User: The target is a virulence-associated protein from Nannocystis, possibly just one domain of it: MSTIISRDIVAHDLRSALHGKLDPAKLDEACRKICATSTSYSANGSVASFIFYLQFQVNITTSGGKSFNGKAGGASTPGGGALYGDVYTDNLDLLYRATHSFQFTGTPVYFSLVFFDGSSNVLGTFQSGAVSIVSGIGGGTGSWS

The starting design is a 63-residue minibinder: LLEELEELLELMLEALRRRGYYKEYEAFKEYKRELIEEQRRRGDEAEIRHYYEQFKELYEAFQ

Backbone model:
Amino acid sequence: MSTIISRDIVAHDLRSALHGKLDPAKLDEACRKICATSTSYSANGSVASFIFYLQFQVNITTSGGKSFNGKAGGASTPGGGALYGDVYTDNLDLLYRATHSFQFTGTPVYFSLVFFDGSSNVLGTFQSGAVSIVSGIGGGTGSWS
Amino acid sequence: LLEELEELLELMLEALRRRGYYKEYEAFKEYKRELIEEQRRRGDEAEIRHYYEQFKELYEAFQ
Repeated sequence: MSTIISRDIVAHDLRSALHGKLDPAKLDEACRKICATSTSYSANGSVASFIFYLQFQVNITTSGGKSFNGKAGGASTPGGGALYGDVYTDNLDLLYRATHSFQFTGTPVYFSLVFFDGSSNVLGTFQSGAVSIVSGIGGGTGSWS
Repeated sequence: LLEELEELLELMLEALRRRGYYKEYEAFKEYKRELIEEQRRRGDEAEIRHYYEQFKELYEAFQ
């Protein structure tokens, strides 16, 4: 089941995860962009858990859409899951070109990825319903191709 | 230090292999190789320490 979650909640959880780890001004701007971005692109994907590390794939399903592949360390049960949701971004071409890293959040209510460039500026988010094998918060690297 | 991170990741690999998680072992081995190469190139000690603390917590919970 796909559930739309308030981006205020996603921003709040990101702030909690990165407090003290990211420059406060960049974190404030990241949260503002997450809440303000209204343009979305339908997406699907997958997550695979290898216990100490997770692999994520997100495919933008519009014609000519690209696929994100990312890897993060994290605690989870082994297995896999399907992702159904939306990518939110003000500039799709920049998202494709500049994504370097990401932060994931998995709760009983939702799953999200927040995409960053090499200078930790937010480029966009992916948001979906909860994924049972992903619980908690973590970060990693990845790119669109 | 990067050497301490690499040693920790090796312990984690062995833990996966000992418990029969062979598919996970192979995937984590590849991830370890990529991570260590990236960190050797970048040389950012704060980032390396962050990875070390994160994986140490995971390893302790796994045991």

What is the site like?

Expert: On the target, it spans strand residues Y53, K71 to G73, H100, S101, Q103 and I137 to T141. Loops add K21, F50 to F52, G74, A75, P78 and G118, and a helix adds L18. The starting binder has no well-defined placement. Every structure and binding effect here is computed, and none is measured.

User: What does the binder swap L16W do, in helix 1?

Expert: Predicted affinity is lower than for the starting design. Neither leucine nor the larger tryptophan yields a reliable pose, so there are no contacts to explain the drop.

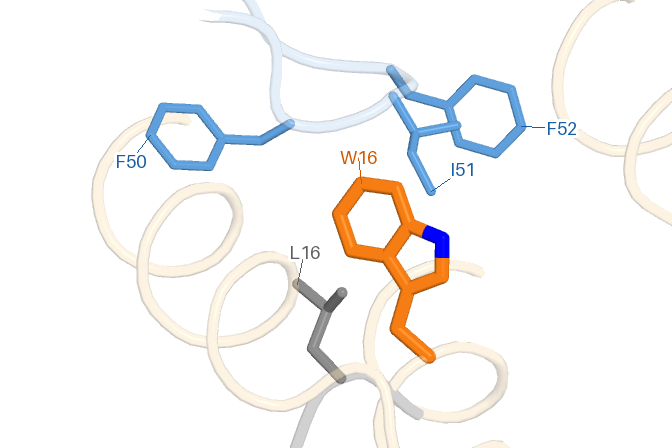
L16W near target F50, I51 and F52, with the old side chain gray, the new one orange and target residues blue. Dashes in these pictures mark polar contacts in a single prediction; the text goes by what most predictions agree on, which may be fewer bonds.

User: And E24F, in helix 2?

Expert: It is computed to be unfavorable. An aromatic ring replaces an acid, but the binder's placement stays uncertain, leaving the cause open. The starting design remains the best so far.

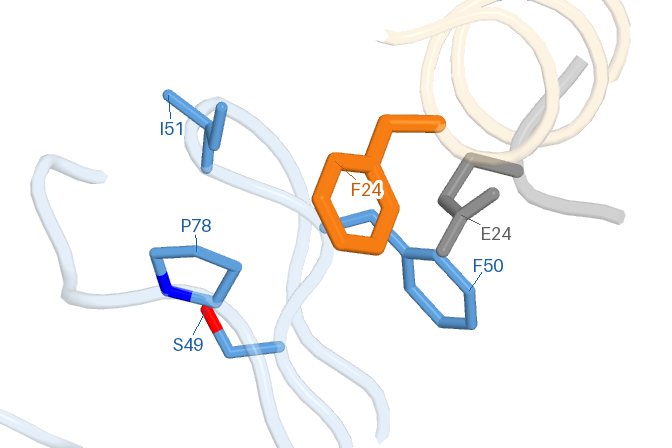
E24F with target S49, F50, I51 and P78.

User: What about F28M+Y31W, both in helix 2?

Expert: Predicted affinity is higher, and a well-defined complex appears. Binder M28 rests against target F52 and Y53, while binder W31 covers target Y53, K71, A72 and G73. Flexible methionine may fit around the aromatic rings, and tryptophan's broad face may suit the flat surface left by alanine and glycine. This variant cannot divide the credit, and both swaps carry forward.

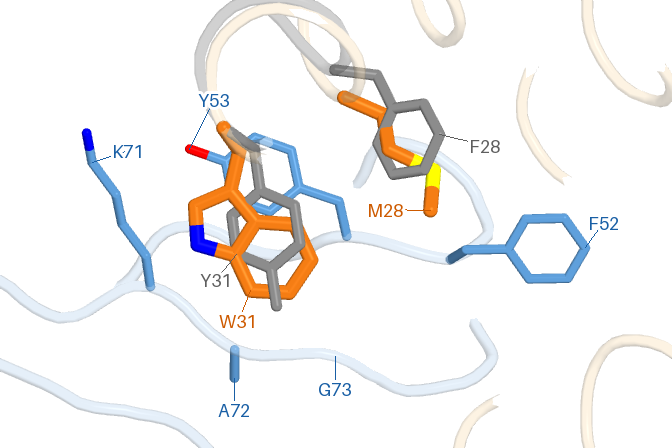
F28M+Y31W with target F52, Y53 and K71 to G73.

User: How does M28F+W31Q compare with that?

Expert: Predicted affinity is far lower, and the pose becomes unreliable. Binder position 28 regains its rigid ring, while a smaller, polar glutamine replaces the tryptophan that covered target Y53 and K71 to G73. Either change could be responsible.

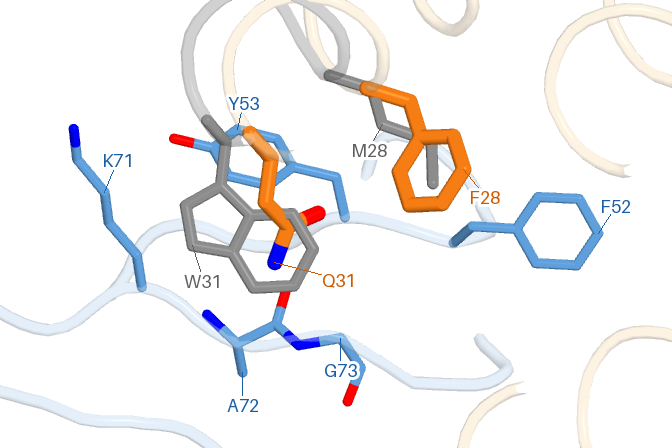
M28F+W31Q with target F52, Y53 and K71 to G73.

User: What happens with E24W+R42Q in helix 2?

Expert: The pair is computed to be strongly unfavorable. Binder E24 lies against target F50 and I51, and binder R42 hydrogen-bonds to target H100, but the variant has no dependable placement. Tryptophan may crowd the loop, or glutamine may fall short of the histidine.

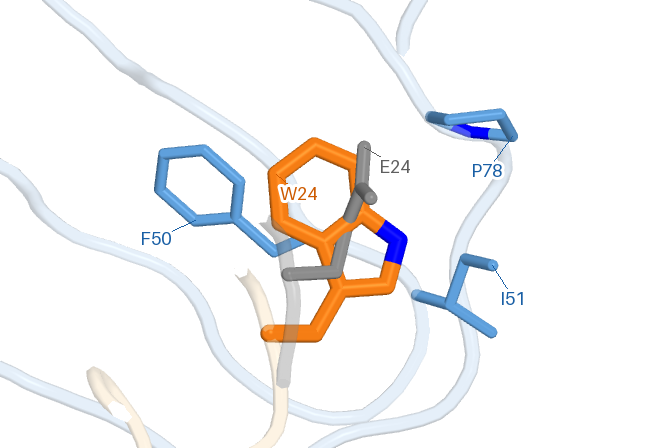
E24W with target F50, I51 and P78.

User: And Q54M+L58N, in helix 3?

Expert: This variant has higher predicted affinity and becomes the best design so far. Binder position 54 trades a hydrogen bond to the backbone of target G73 for methionine packing on target G73 and G138. Binder N58 keeps leucine's contacts with target F52, G74 and A75, and adds a hydrogen bond to the G74 backbone. Binder E24 also reaches target P78. Glycines leave their backbone accessible to both close packing and an amide, so either swap could be helping.

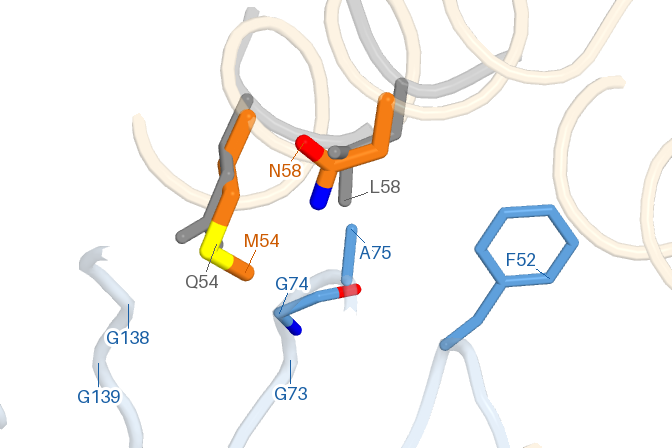
Q54M+L58N with target F52, G73 to A75, G138 and G139.

User: What does M28Y+W31M give?

Expert: Much lower predicted affinity. The binder now has an aromatic at 28 and methionine at 31, and the pose that placed them on target F52, Y53 and K71 to G73 is no longer trustworthy. The two positions appear to need particular shapes, though their effects are mixed here.

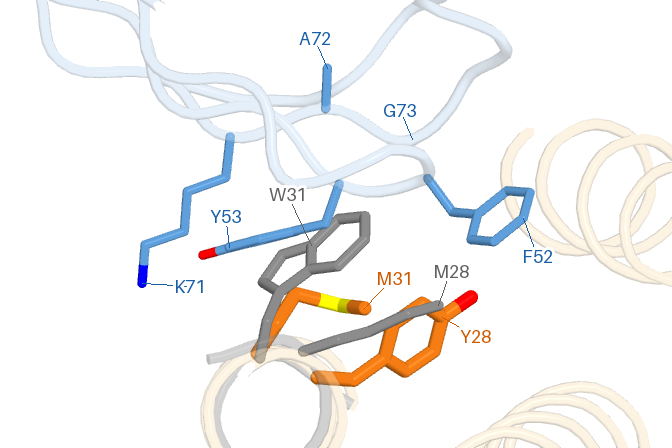
M28Y+W31M with target F52, Y53 and K71 to G73.

User: What about W31F alone?

Expert: It is computed to be highly unfavorable, and the binder loses its defined placement. This isolates binder position 31. Phenylalanine is still aromatic and hydrophobic, but its single ring probably cannot span target Y53 and K71 to G73 as tryptophan's fused rings do.

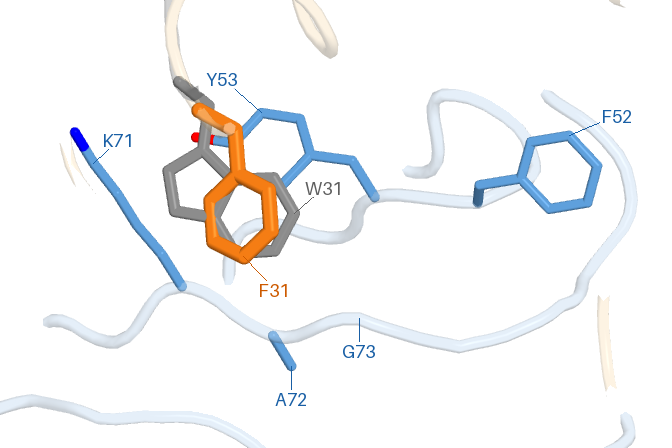
W31F with target F52, Y53 and K71 to G73.

User: How does K23E, in helix 2, fare?

Expert: Predicted affinity is essentially unchanged. Lysine and glutamate both only graze target F50, which suggests that charge matters little at this edge position. The best design so far keeps K23.

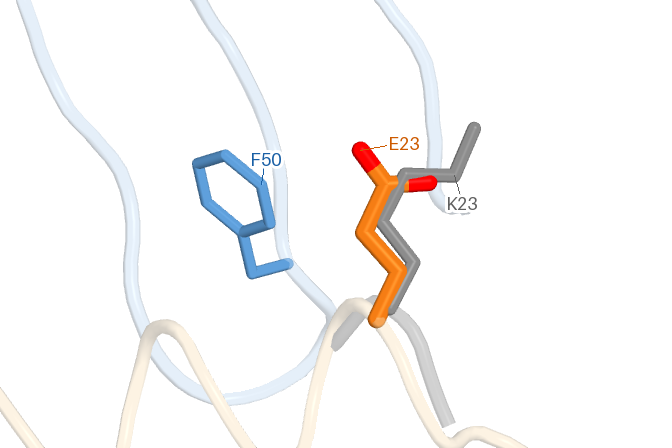
K23E with target F50.

User: And W31Y+L35F?

Expert: Predicted affinity is far lower, with no reliable pose. Binder L35, in helix 2, has no lasting target contact to lose, whereas binder W31 covers target Y53 and K71 to G73. Given W31F, the smaller ring at 31 is the likelier cause, although F35 could also disturb the binder's own packing.

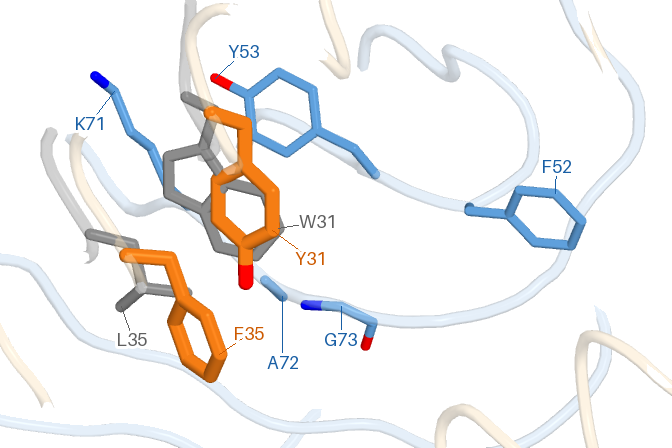
W31Y+L35F with target F52, Y53 and K71 to G73.

User: What comes of E47K+M54P in helix 3?

Expert: The combination is computed to be very unfavorable. Binder position 47 hydrogen-bonds to target H100 as either glutamate or lysine. Proline at 54, however, gives up methionine's contacts with target G73 and G138, and binder E24 leaves target P78. Proline also strains helices, making it the main suspect, though the charge reversal may contribute.

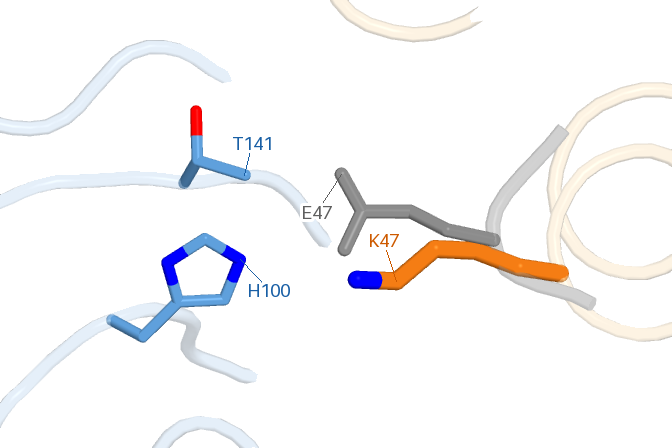
E47K with target H100 and T141.

User: What about W31T+Y51Q?

Expert: Predicted affinity is much lower, and the placement turns uncertain. Small, branched threonine offers little of the surface that binder W31 lays on target Y53 and K71 to G73. In helix 3, glutamine removes the binder Y51 ring from target G140. Losing tryptophan could be enough, so this says little about position 51.

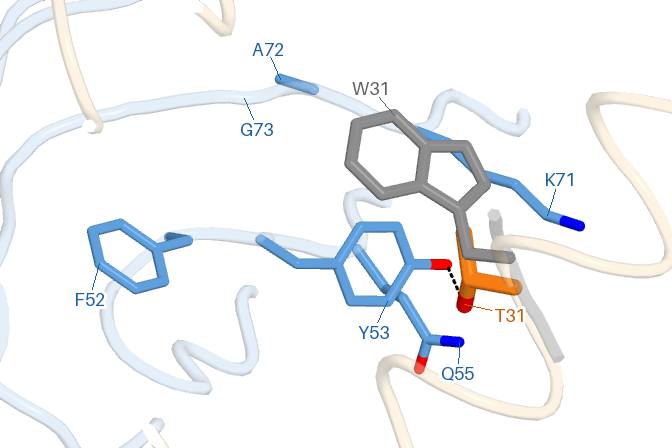
W31T with target F52, Y53, Q55 and K71 to G73.

User: And M28W by itself?

Expert: It is computed to be strongly unfavorable. Tryptophan touches target F52 and Y53 just as methionine does, so the contacts do not explain the loss. A bulky, rigid side chain may simply fit this spot less well.

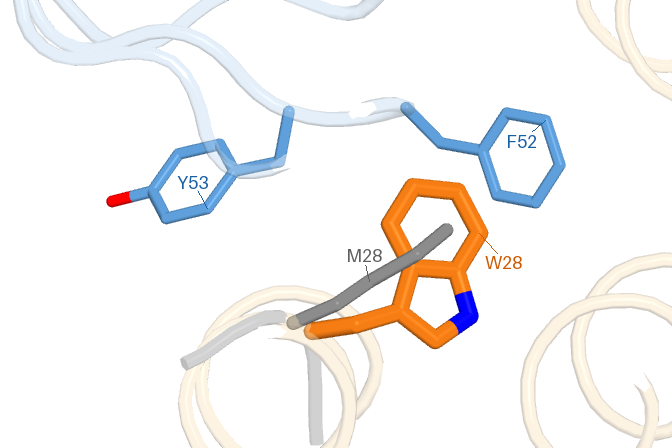
M28W with target F52 and Y53.

User: What does Y51F do?

Expert: Predicted affinity is far higher, making this the best design so far. Binder Y51 touches target G140, while F51 also reaches target T141, and binder E38 gains packing and a hydrogen bond with T141. Removing the hydroxyl may let the ring settle closer to the strand without burying a polar group.

Helix 3 contacts shift too. Binder M54 leaves target G73 and lies on G138 and G139. Binder N58 loses target F52, and its backbone hydrogen bond moves from target G74 to I137.

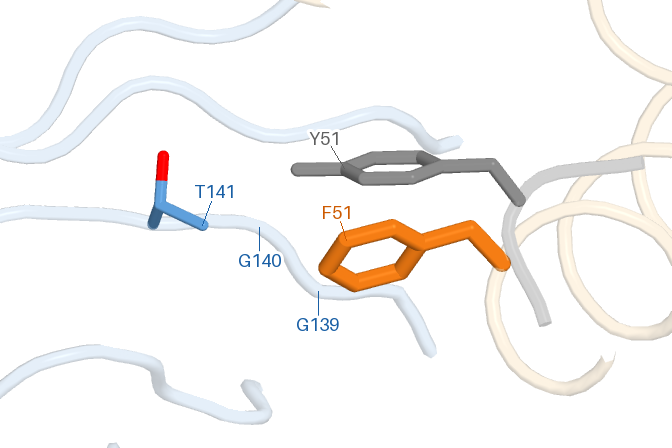
Y51F with target G139, G140 and T141.

User: How does M28I+F62L compare?

Expert: Predicted affinity is far lower, and no dependable pose remains. Binder M28 lies on target F52 and Y53, and binder F62, at the end of helix 3, on target I51 and F52. Branched isoleucine and smaller leucine may cover this patch poorly, but neither is isolated.

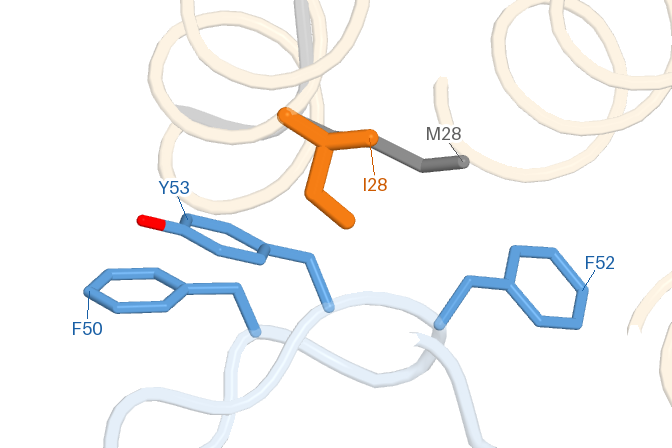
M28I, laid onto the earlier design's pose, with target F50, F52 and Y53.

User: What about E24R+F51M?

Expert: This pair is computed to be highly unfavorable and leaves the placement unresolved. Arginine brings extra length and opposite charge where binder E24 meets target F50 and I51. Methionine replaces the flat binder ring on target G140 and T141. Either could disrupt the fit.

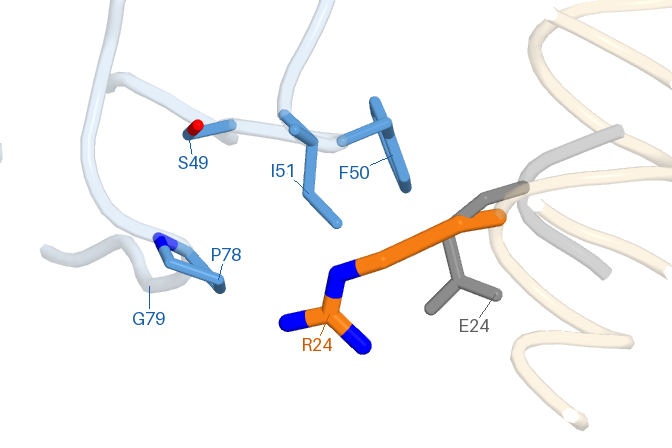
E24R with target S49, F50, I51, P78 and G79.

User: And E47I+N58F?

Expert: Predicted affinity is much lower. Binder E47 packs against and hydrogen-bonds to target H100, which isoleucine only brushes. Binder F58 keeps target G74 and A75 and adds F52, but cannot make asparagine's hydrogen bond to the target I137 backbone. Binder M54 regains target G73, while binder E38 and F51 both lose target T141. The added packing apparently fails to offset these losses.

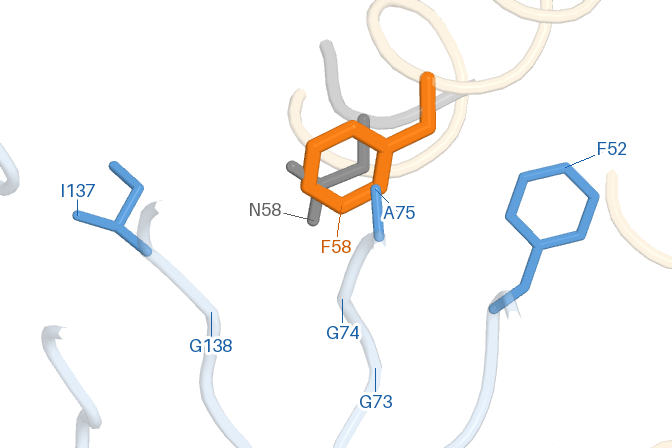
N58F with target F52, G73 to A75, I137 and G138.

User: What happens with F51Q+M54R?

Expert: The variant is computed to be strongly unfavorable. Binder Q51 no longer holds target G140 or T141. Binder R54 keeps target G138 but loses G139, and its positive charge sits near target K21. Binder E38 loses target T141, and binder E47 loses its hydrogen bond to target H100. Binder H50 now touches target K21 and binder N58 bonds to the target G74 backbone, evidently without compensating. Lost ring packing and charge repulsion are both plausible causes.

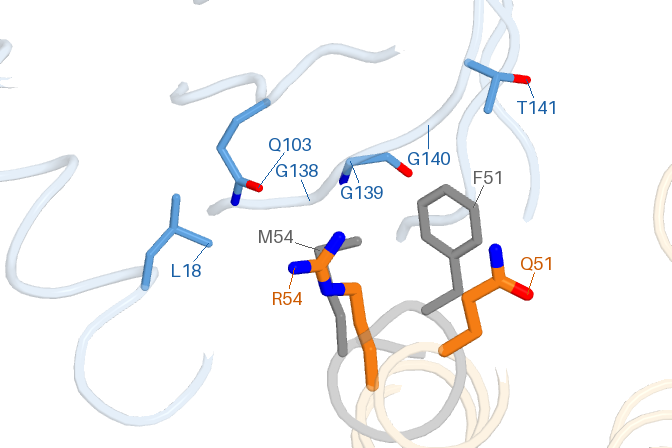
F51Q+M54R with target L18, Q103 and G138 to T141.

User: Which design is best overall?

Expert: The one carrying F28M+Y31W+Y51F+Q54M+L58N, with far higher predicted affinity than the start and a confidently modelled interface.

Its sequence is: LLEELEELLELMLEALRRRGYYKEYEAMKEWKRELIEEQRRRGDEAEIRHFYEMFKENYEAFQ

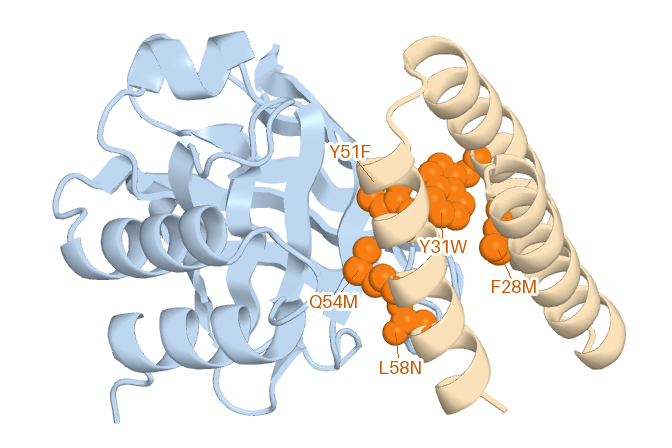
The whole final complex, with the target pale blue, the binder pale orange and side chains that differ from the start as orange spheres.

User: What does this target want from a binder?

Expert: The predictions favor closely fitted nonpolar side chains on its flat, glycine-rich strands. The clearest preferences are binder W31 over target Y53 and K71 to G73, where even phenylalanine falls short, and binder F51 on target G140 and T141, where it far outdoes tyrosine.

Around the target's F50 to Y53 stretch, they favor flexible methionine at binder 28, with binder M12, L16, Y21, E24, A27 and F62 completing the packing. Methionine at binder 54 and asparagine at 58, supported only as a pair, provide packing on target G138 and G139 and a backbone hydrogen bond.

Polar contacts surround this core in the model. Binder E34 and E57 form salt bridges with target K71 and K21, and binder E38, E47 and H50 hydrogen-bond to target T141, H100 and Q103, respectively. None of these is tested alone.

The predictions argue against smaller side chains at binder 31 and tryptophan at 28. With less certainty, since they come in paired swaps, they also disfavor replacing binder E24 with something bulky, losing the ring at 51, and placing proline or a positive charge at 54.